# Mutating an antibody against the HigA antidote protein

The target is a HigA-family addiction module antidote protein from Pseudomonadota.

Target sequence: MTAAAHHPGGVLAQRLEAVGVSPTELARQLGVPANRVTQIINGKRGVTGDSALRFAHWFGDAPEFWMNLQSRYDLELAEAESGRAIRSLPTGPAVRGHKPNRHVKST

Starting antibody Fv (heavy chain H: and light chain L:, each numbered sequentially): VH: QVQLVQSGAEVKKPGASVKVSCKAFGYTFTNYVIHWVRQAPGQGLEWVGWIRFKPGNTRYAQKFQGRVTMTRDTSISTAYMELSRLRSDDTAVYYCARLDLEEDVALDSWGQGTMVTVSS VL: DIQMTQSPSSVSASVGDRVTIACQASQYTGFSFNWYQQRPGKAPQLLIYKTSKLHSGVPSRFSGSGSGTDFTLTINSLQPEDFATYYCQQLRNGQVTFGGGTKLEIK

Predicted complex (target, then binder):
Amino acid sequence: MTAAAHHPGGVLAQRLEAVGVSPTELARQLGVPANRVTQIINGKRGVTGDSALRFAHWFGDAPEFWMNLQSRYDLELAEAESGRAIRSLPTGPAVRGHKPNRHVKST
Amino acid sequence: QVQLVQSGAEVKKPGASVKVSCKAFGYTFTNYVIHWVRQAPGQGLEWVGWIRFKPGNTRYAQKFQGRVTMTRDTSISTAYMELSRLRSDDTAVYYCARLDLEEDVALDSWGQGTMVTVSS
Amino acid sequence: DIQMTQSPSSVSASVGDRVTIACQASQYTGFSFNWYQQRPGKAPQLLIYKTSKLHSGVPSRFSGSGSGTDFTLTINSLQPEDFATYYCQQLRNGQVTFGGGTKLEIK
């Protein structure tokens, strides 16, 4: 795993250090079990939409901040694990008048 | 670019209070921590405390507990530090600085400083 | 409470020299160890964050490193504009601590 594949939990830990709040206290204030927060910090649990909303509310972020961190991590991890094999697969036909894709692969 | 602009120099007598302002330009104050750091003439940097712009909670260095109050007005993107019961050893330049919670976790923008002189 | 011991308190050096400034923390930091430059009569400016990352616009002759509780700032090929005082700083548990500073004088 390269240094670029950092889990969103690292950002959460850094922010909690900046404001002097323990993971357990954050969990209490967010109304979630303590292990949910600690597992995210330790890189053992991903940030879901529910977690993103709670963290964003508490810190004053847009929820997209947390989901973007998770998306980047998921792609970096998938690239490290499967990128070579995926690049060997066929590509689809070229798209006429190509525009940058603004949507995540949810279409 | 982010700029922090502080109120002008103050001259105070011992026992008085001073309130220094720090106005932010170039972004919305939503996810920042404003720190206050002072520097006595010829001396190093001394942390006074911080305020989160939202929700407005604070942390003060132990030395200043009970004498400092930090507030903010979100409608004009301005943070304030008030220091009471001033003494001559409170004479210093008072800086505000922004800590960006996004990724850097460092004081990446500093105000120009406000000289507070406490003299009899 | 964290104490930061910065050394030397002052140093005289010539243009082109390599200068190393040390900072020792009383406790392990883990997350936020930063260096600031303060030119005479000016506010401090962020130089290095997260131990070794250069802030935007900082010349590559500056570098930071650290291990455990021992941190260093190195200036390779000292320039006249590097005449300044340098401060280390850590943030932990919602508290900020600065080192005592190192005044760099150019001969």
């Amino acid at each position: 795993m390269t240094a670029a594949a950092h889990h969103p939990g690292g950002v959460l830990a850094q922010r909690l250090e900046a404001v002097g709040v323990s993971p357990t206290e954050l969990a209490r204030q967010l109304g979630v079990p303590a292990n949910r927060v600690t597992q995210i910090i330790n890189g053992k649990r991903g940030v879901t939409g529910d977690s993103a909303l709670r963290f964003a509310h508490w810190f004053g972020d847009a929820p997209e901040f947390w989901m973007n961190l998770q998306s980047r991590y998921d792609l970096e991890l998938a690239e490290a694990e499967s990128g070579r094999a995926i690049r060997s697969l066929p590509t689809g036909p070229a798209v006429r008048g190509h525009k940058p894709n603004r949507h995540v692969k949810s279409t | 670019q982010v700029q922090l602009v502080q109120s002008g120099a103050e001259v105070k007598k011992p026992g008085a209070s001073v309130k220094v302002s720090c106005k932010a330009f170039g972004y919305t104050f939503t996810n920042y921590v404003i720190h206050w750091v002072r520097q006595a003439p010829g001396q190093g940097l001394e942390w006074v405390g911080w305020i989160r712009f939202k929700p407005g909670n604070t942390r003060y260095a132990q030395k200043f507990q009970g004498r400092v109050t930090m507030t903010r007005d979100t409608s004009i993107s301005t943070a304030y530090m008030e220091l009471s019961r001033l003494r001559s050893d409170d004479t210093a330049v008072y800086y505000c600085a922004r800590l960006d919670l996004e990724e850097d976790v460092a004081l990446d923008s500093w105000g120009q400083g406000t000289m507070v002189t406490v003299s009899s | 409470d964290i104490q930061m011991t910065q050394s030397p308190s002052s140093v005289s050096a010539s243009v082109g020299d390599r200068v190393t400034i040390a900072c020792q923390a009383s406790q392990y930091t883990g997350f936020s160890f930063n260096w600031y430059q303060q030119r005479p009569g000016k506010a401090p400016q962020l130089l290095i964050y997260k131990t070794s990352k250069l802030h935007s616009g900082v010349p590559s002759r500056f570098s930071g490193s650290g291990s455990g509780t021992d941190f260093t700032l190195t200036i390779n090929s000292l320039q006249p504009e590097d005449f300044a005082t340098y401060y280390c700083q850590q943030l932990r548990n919602g508290q900020v601590t600065f080192g005592g500073g190192t005044k760099l004088e150019i001969k």

All structures here are computed models, and all binding outcomes are predictions from them, not measurements.

## Variant 1

Q: Would H:E102D + L:G94Y hurt binding to the target?

A: Yes, it is predicted to hurt badly. Originally, H:Glu102 rests against target Phe65 near the like-charged Asp61, and L:Gly94 shares a backbone hydrogen bond with target Glu17. The variant cannot be placed reliably. Tyrosine may disturb a loop that needs glycine's flexibility, but neither mutation is tested alone.

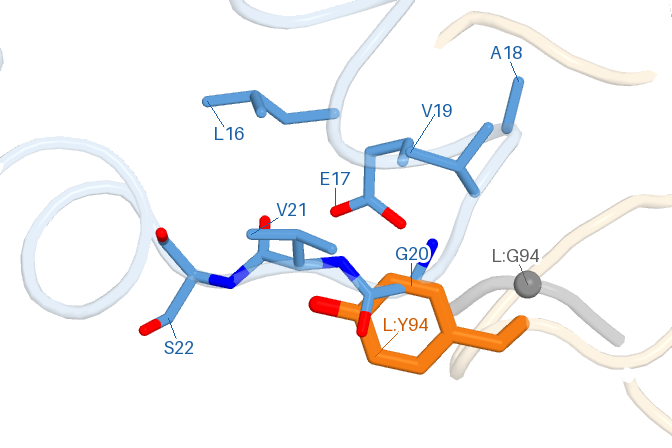
L:G94Y overlaid on the earlier pose near target Glu17 to Gly20, with the old side chain gray, the new one orange and the target blue. Throughout, dashed lines are the polar contacts of just the one model drawn; the discussion ignores those that don't recur across predictions.

## Variant 2

Q: Is H:R52I + H:R59L a stronger or weaker binder than the incumbent, the best design so far?

A: Weaker, by prediction. H:Arg52 touches target Val19 and hydrogen-bonds to the backbone of Trp58 and Phe59, while H:Arg59 bonds to that of Val19 and Gly20. The hydrocarbon replacements cannot donate these bonds, a possible cause, although the variant's position is uncertain.

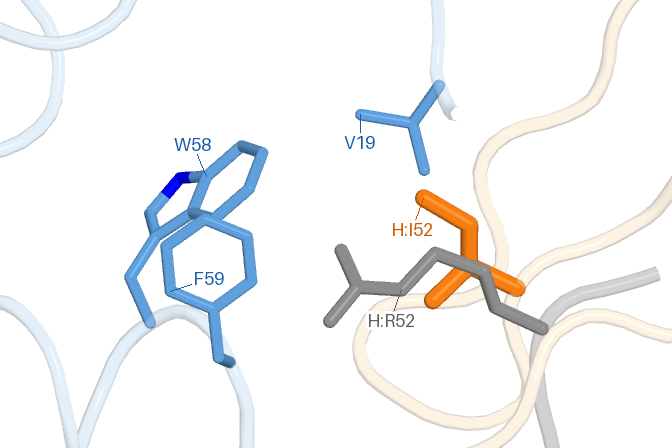
H:R52I beside target Val19, Trp58 and Phe59.

## Variant 3

Q: Which tag fits H:R59Y + L:G94Q: better, worse or tie?

A: Worse, by a large predicted margin. Both original residues hydrogen-bond to the target backbone between Glu17 and Gly20, and no dependable model emerges without them. This stretch may be an anchor, though the two effects cannot be separated.

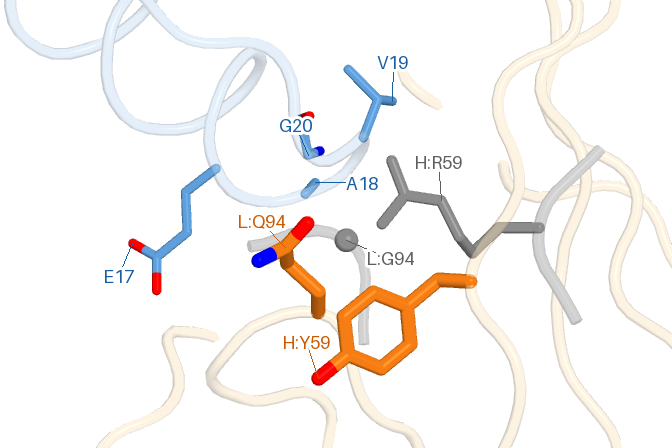
L:G94Q and H:R59Y with target Glu17, Ala18, Val19 and Gly20.

## Variant 4

Q: In which direction, if any, does H:V105F move binding?

A: Upward: predicted binding improves, making this the incumbent. In CDR-H3, H:Val105 reaches only target Gln14, whereas phenylalanine lies against Gln14, Arg15 and Ala18. Covering more of this helix apparently outweighs a lost contact between L:Phe31 and target Ala13.

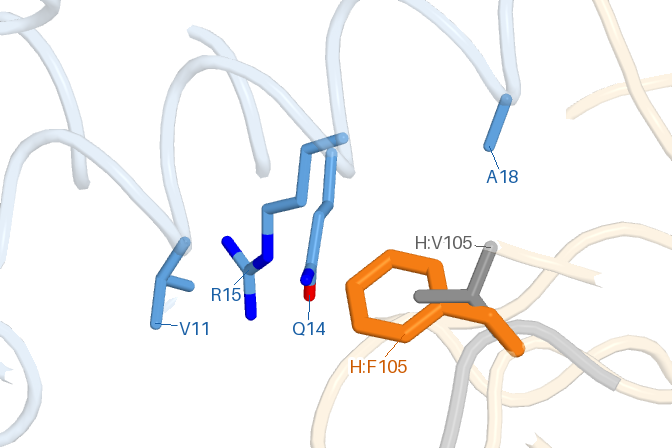
H:V105F with target Val11, Gln14, Arg15 and Ala18.

## Variant 5

Q: Would H:F105L hurt how the antibody sticks?

A: Yes, it is predicted to hurt, so phenylalanine stays. Leucine keeps only the contact with target Gln14. H:Leu101 shifts its packing from target Arg15 to Val19, and L:Phe31 regains target Ala13. Like valine, leucine seems to lack the broad face this helix rewards.

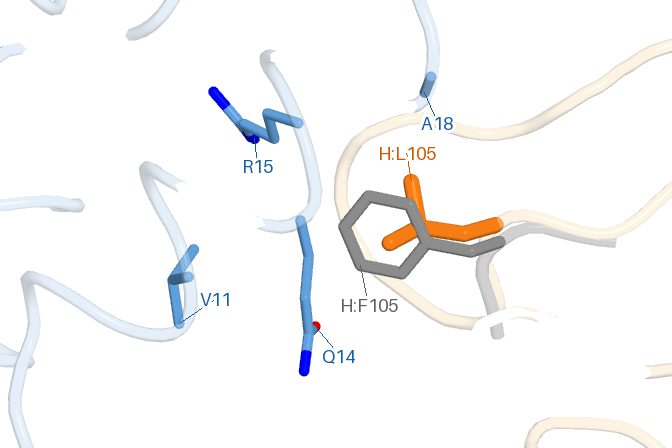
H:F105L with target Val11, Gln14, Arg15 and Ala18.

## Variant 6

Q: Is H:N31K + L:F31G + L:L91F stronger or weaker than the incumbent?

A: Far weaker, as computed. In the incumbent, H:Asn31 hydrogen-bonds to target Asp61, L:Phe31 covers Gln14 and Glu17, and L:Leu91 meets Ala18. The new contacts are unresolved. Deleting one ring may leave a gap, while adding another may cause crowding.

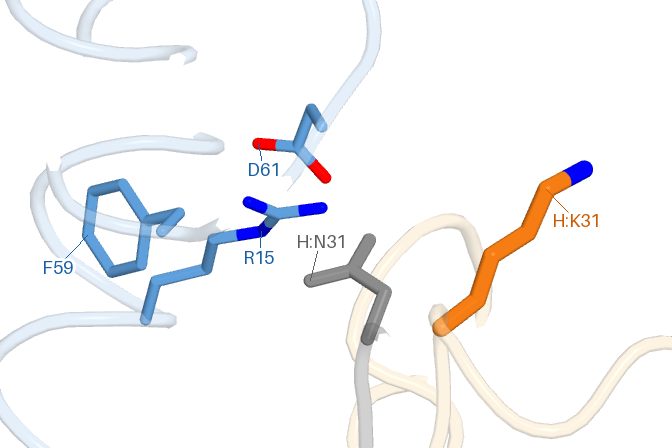
H:N31K near target Arg15, Phe59 and Asp61.

## Variant 7

Q: Better, worse or tie for H:N31T + L:N93K?

A: Better in the prediction, and both mutations carry forward. In CDR-H1, H:Thr31 trades asparagine's bond to target Asp61 for one to the Phe59 backbone and nestles against Phe59 and Gly60. L:Lys93 keeps its backbone bonds to target Glu17, and L:Lys50 gains a bond to Gln14. Threonine's fit or lysine's charge near Glu17 could be responsible.

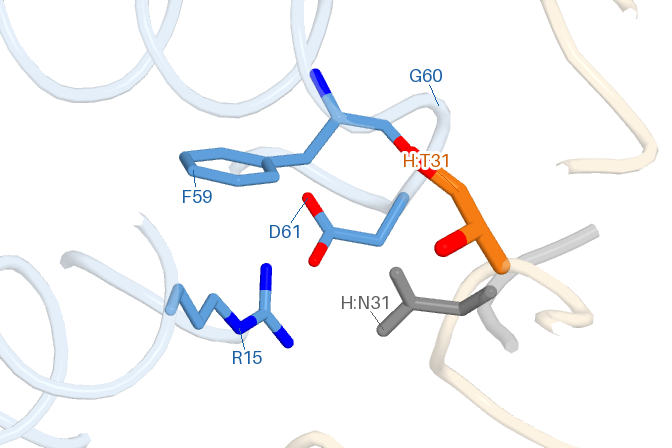
H:N31T with target Arg15, Phe59, Gly60 and Asp61.

## Variant 8

Q: Which way, if any, does binding go with H:T30Q + L:F31L + L:K50Y?

A: Downward: predicted binding deteriorates sharply. Heavy position 30 only grazes the target either way. L:Tyr50 preserves the hydrogen bond to target Gln14 and adds packing there, but L:Leu31 touches only Gln14, losing Glu17. That reduced coverage is a plausible but unproven cause.

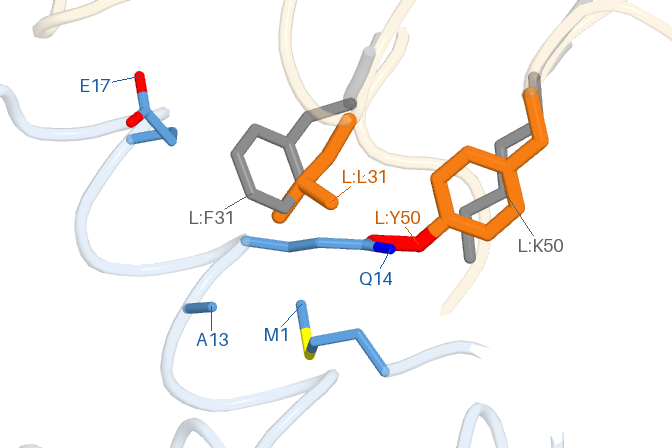
L:F31L and L:K50Y with target Ala13, Gln14 and Glu17.

## Variant 9

Q: Would L:K93F + L:G94S hurt binding?

A: Yes, a large loss is expected. Both original CDR-L3 residues hold target Glu17 through their backbones, and the variant yields no trustworthy complex. Backbone bonds depend on loop shape, which either new side chain might alter.

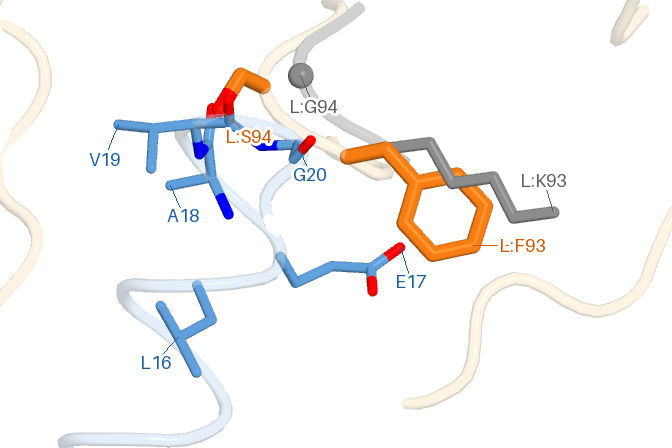
L:K93F and L:G94S overlaid on the earlier pose near target Leu16 to Gly20.

## Variant 10

Q: Is H:R52L + H:K54N + H:P55N stronger or weaker than the incumbent?

A: Stronger, as modelled, so it takes over. In CDR-H2, H:Leu52 gives up arginine's bond and packing with target Trp58 and just brushes Phe59. Two previously unengaged positions join in: H:Asn54 touches target Gly60 and bonds to its backbone, while H:Asn55 bonds to the Trp58 backbone. Short amides appear to suit this exposed main chain, though the gain belongs to the trio.

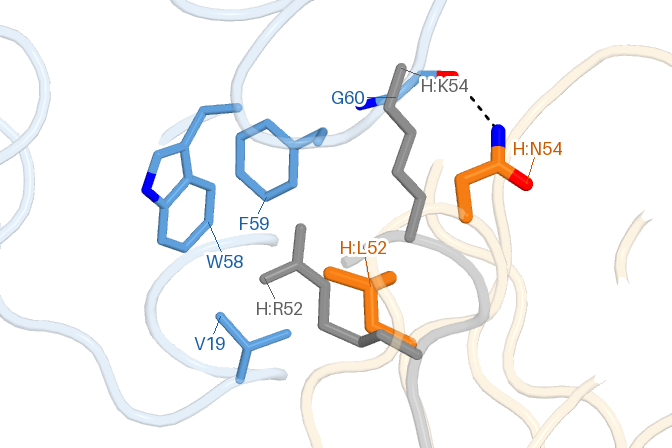
H:R52L and H:K54N with target Val19, Trp58, Phe59 and Gly60.

## Variant 11

Q: Which tag suits H:E102S: better, worse or tie?

A: A predicted tie, so glutamate stays. Serine contacts target Phe65 as glutamate does, suggesting that neither length nor negative charge is essential here.

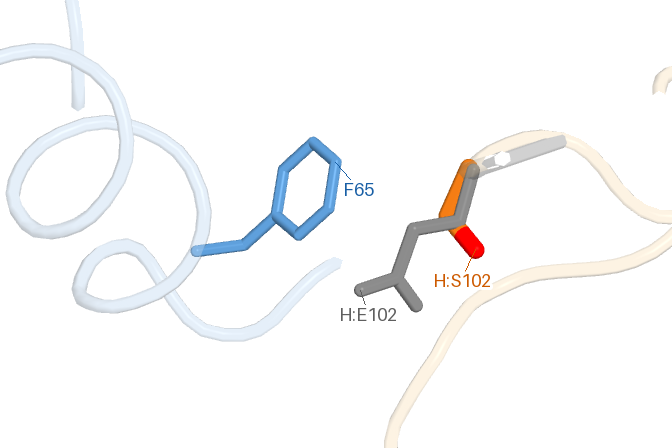
H:E102S beside target Phe65.

## Variant 12

Q: In which direction, if any, does H:E103G shift binding?

A: No directional change is predicted, and the incumbent stands. Neither residue steadily touches the target. Elsewhere, H:Thr31 swaps target Phe59 packing for an Asp61 bond, H:Phe105 picks up Ala18, H:Glu102 nears Asp61, and L:Lys50 loses its Gln14 bond, with no evident net effect.

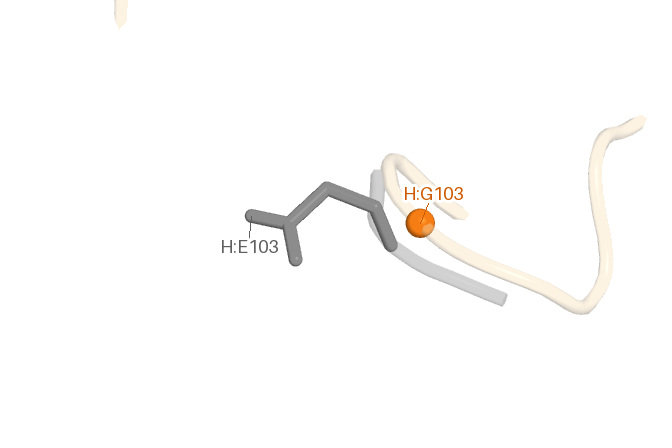
H:E103G, with no target residue close enough to draw.

## Variant 13

Q: Would H:V33L + H:E103G hurt how the antibody sticks?

A: No, it is predicted to help, and both mutations are kept. Unlike valine, H:Leu33 lightly reaches target Ala18 and Val19, while position 103 stays out of contact. H:Thr31 gains packing against target Arg15 and Asp61 plus a bond to Asp61, and L:Lys50 loses its Gln14 bond. Since H:E103G alone ties, leucine probably drives the gain, perhaps by filling space beside this nonpolar patch.

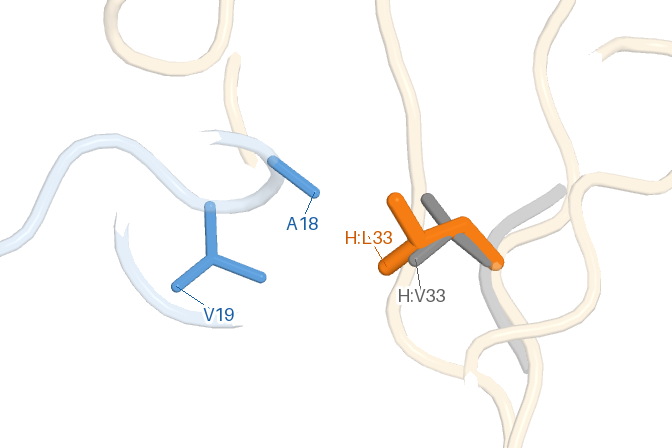
H:V33L beside target Ala18 and Val19.

## Variant 14

Q: Is H:T31Y + H:L101Y + H:F105H stronger or weaker than the incumbent?

A: Far weaker, by prediction. H:Tyr31 loses threonine's contact with target Arg15 and its Asp61 bond, and L:Lys93 loses a backbone bond to Glu17. Yet H:Tyr101 extends beyond target Arg15 to Ala18, Val19 and Phe59, and H:His105 bonds to Gln14 while trading Arg15 for Glu17. The added contacts may not repay those losses or the cost of burying polar groups.

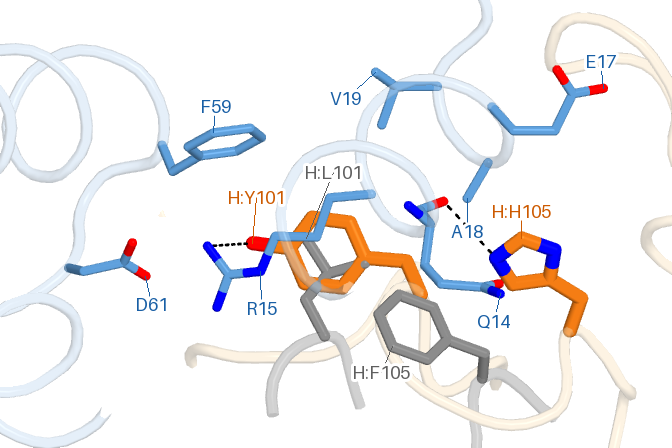
H:L101Y and H:F105H with target Gln14, Arg15, Glu17, Ala18, Val19 and Phe59.

## Variant 15

Q: Better, worse or tie for H:T31Y + L:K93T?

A: Much worse, as computed. H:Tyr31 lies against target Gly60 and Asp61 but loses Arg15 and the Asp61 bond, and L:Thr93 loses the bond to Glu17's backbone. H:Glu102 gains a salt bridge to target Arg15, but H:Leu52, H:Asn54 and H:Asn55 all shed contacts along Trp58 to Gly60. The bulky tyrosine may be displacing CDR-H2.

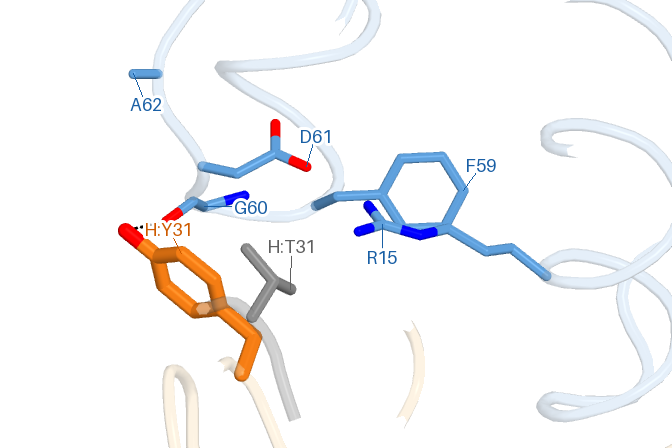
H:T31Y with target Arg15, Phe59, Gly60 and Asp61.

## Variant 16

Q: Which way, if any, does H:N55D + H:E102G move binding?

A: Downward: predicted binding deteriorates. H:Asp55 loses the bond to the target's Trp58 backbone, presumably because it lacks asparagine's donor group. H:Gly102 removes the like charge near target Asp61 but only skims Phe65 and Arg15. H:Thr31 also loses target Arg15, and H:Leu52 loses Phe59. Either mutation could be responsible.

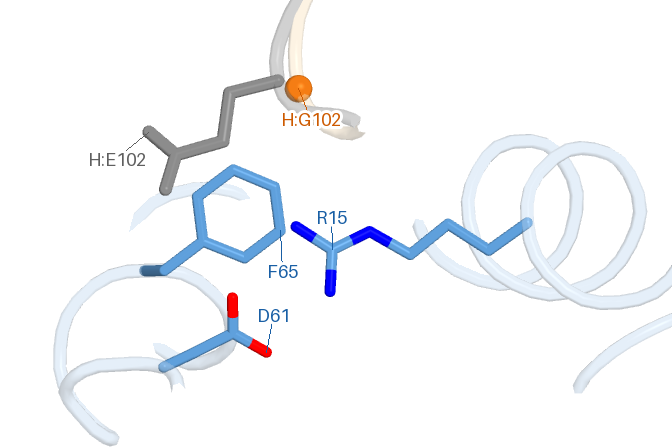
H:E102G near target Arg15, Asp61 and Phe65.

## What this target wants

The best design is variant 13, predicted to bind far better than the start, with a confidently modelled interface. It carries H:N31T + H:V33L + H:R52L + H:K54N + H:P55N + H:E103G + H:V105F + L:N93K.

Final sequence: VH: QVQLVQSGAEVKKPGASVKVSCKAFGYTFTTYLIHWVRQAPGQGLEWVGWILFNNGNTRYAQKFQGRVTMTRDTSISTAYMELSRLRSDDTAVYYCARLDLEGDFALDSWGQGTMVTVSS VL: DIQMTQSPSSVSASVGDRVTIACQASQYTGFSFNWYQQRPGKAPQLLIYKTSKLHSGVPSRFSGSGSGTDFTLTINSLQPEDFATYYCQQLRKGQVTFGGGTKLEIK

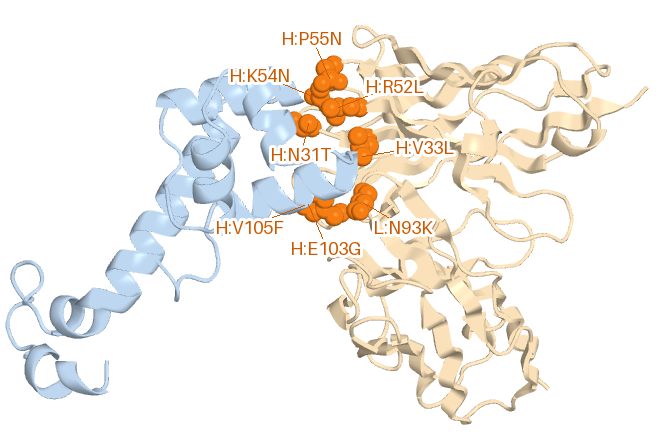
The final complex, with the target pale blue, the binder pale orange and the mutated side chains as orange spheres.

Along the target helix from Gln14 to Val19, the predictions favor hydrophobic cover. The clearest case is H:Phe105, which beats both valine and leucine. H:Trp50, H:Leu101, L:Phe31 and L:Leu91 complete the patch, with H:Leu33 at its edge. Hydrogen bonds secure the helix end, from the backbones of L:Lys93 and L:Gly94 to target Glu17, and from H:Arg59 to the Val19 and Gly20 backbone.

Along target Trp58 to Asp61, they favor compact, neutral hydrogen-bond donors: H:Thr31, H:Asn54 and H:Asn55, beside the nonpolar H:Leu52. Heavy position 102 tolerates serine, and 103 tolerates glycine.

They disfavor replacing L:Gly94 or H:Arg59, shrinking L:Phe31, and putting lysine or tyrosine at heavy position 31, although each of these warnings rests on combined mutations.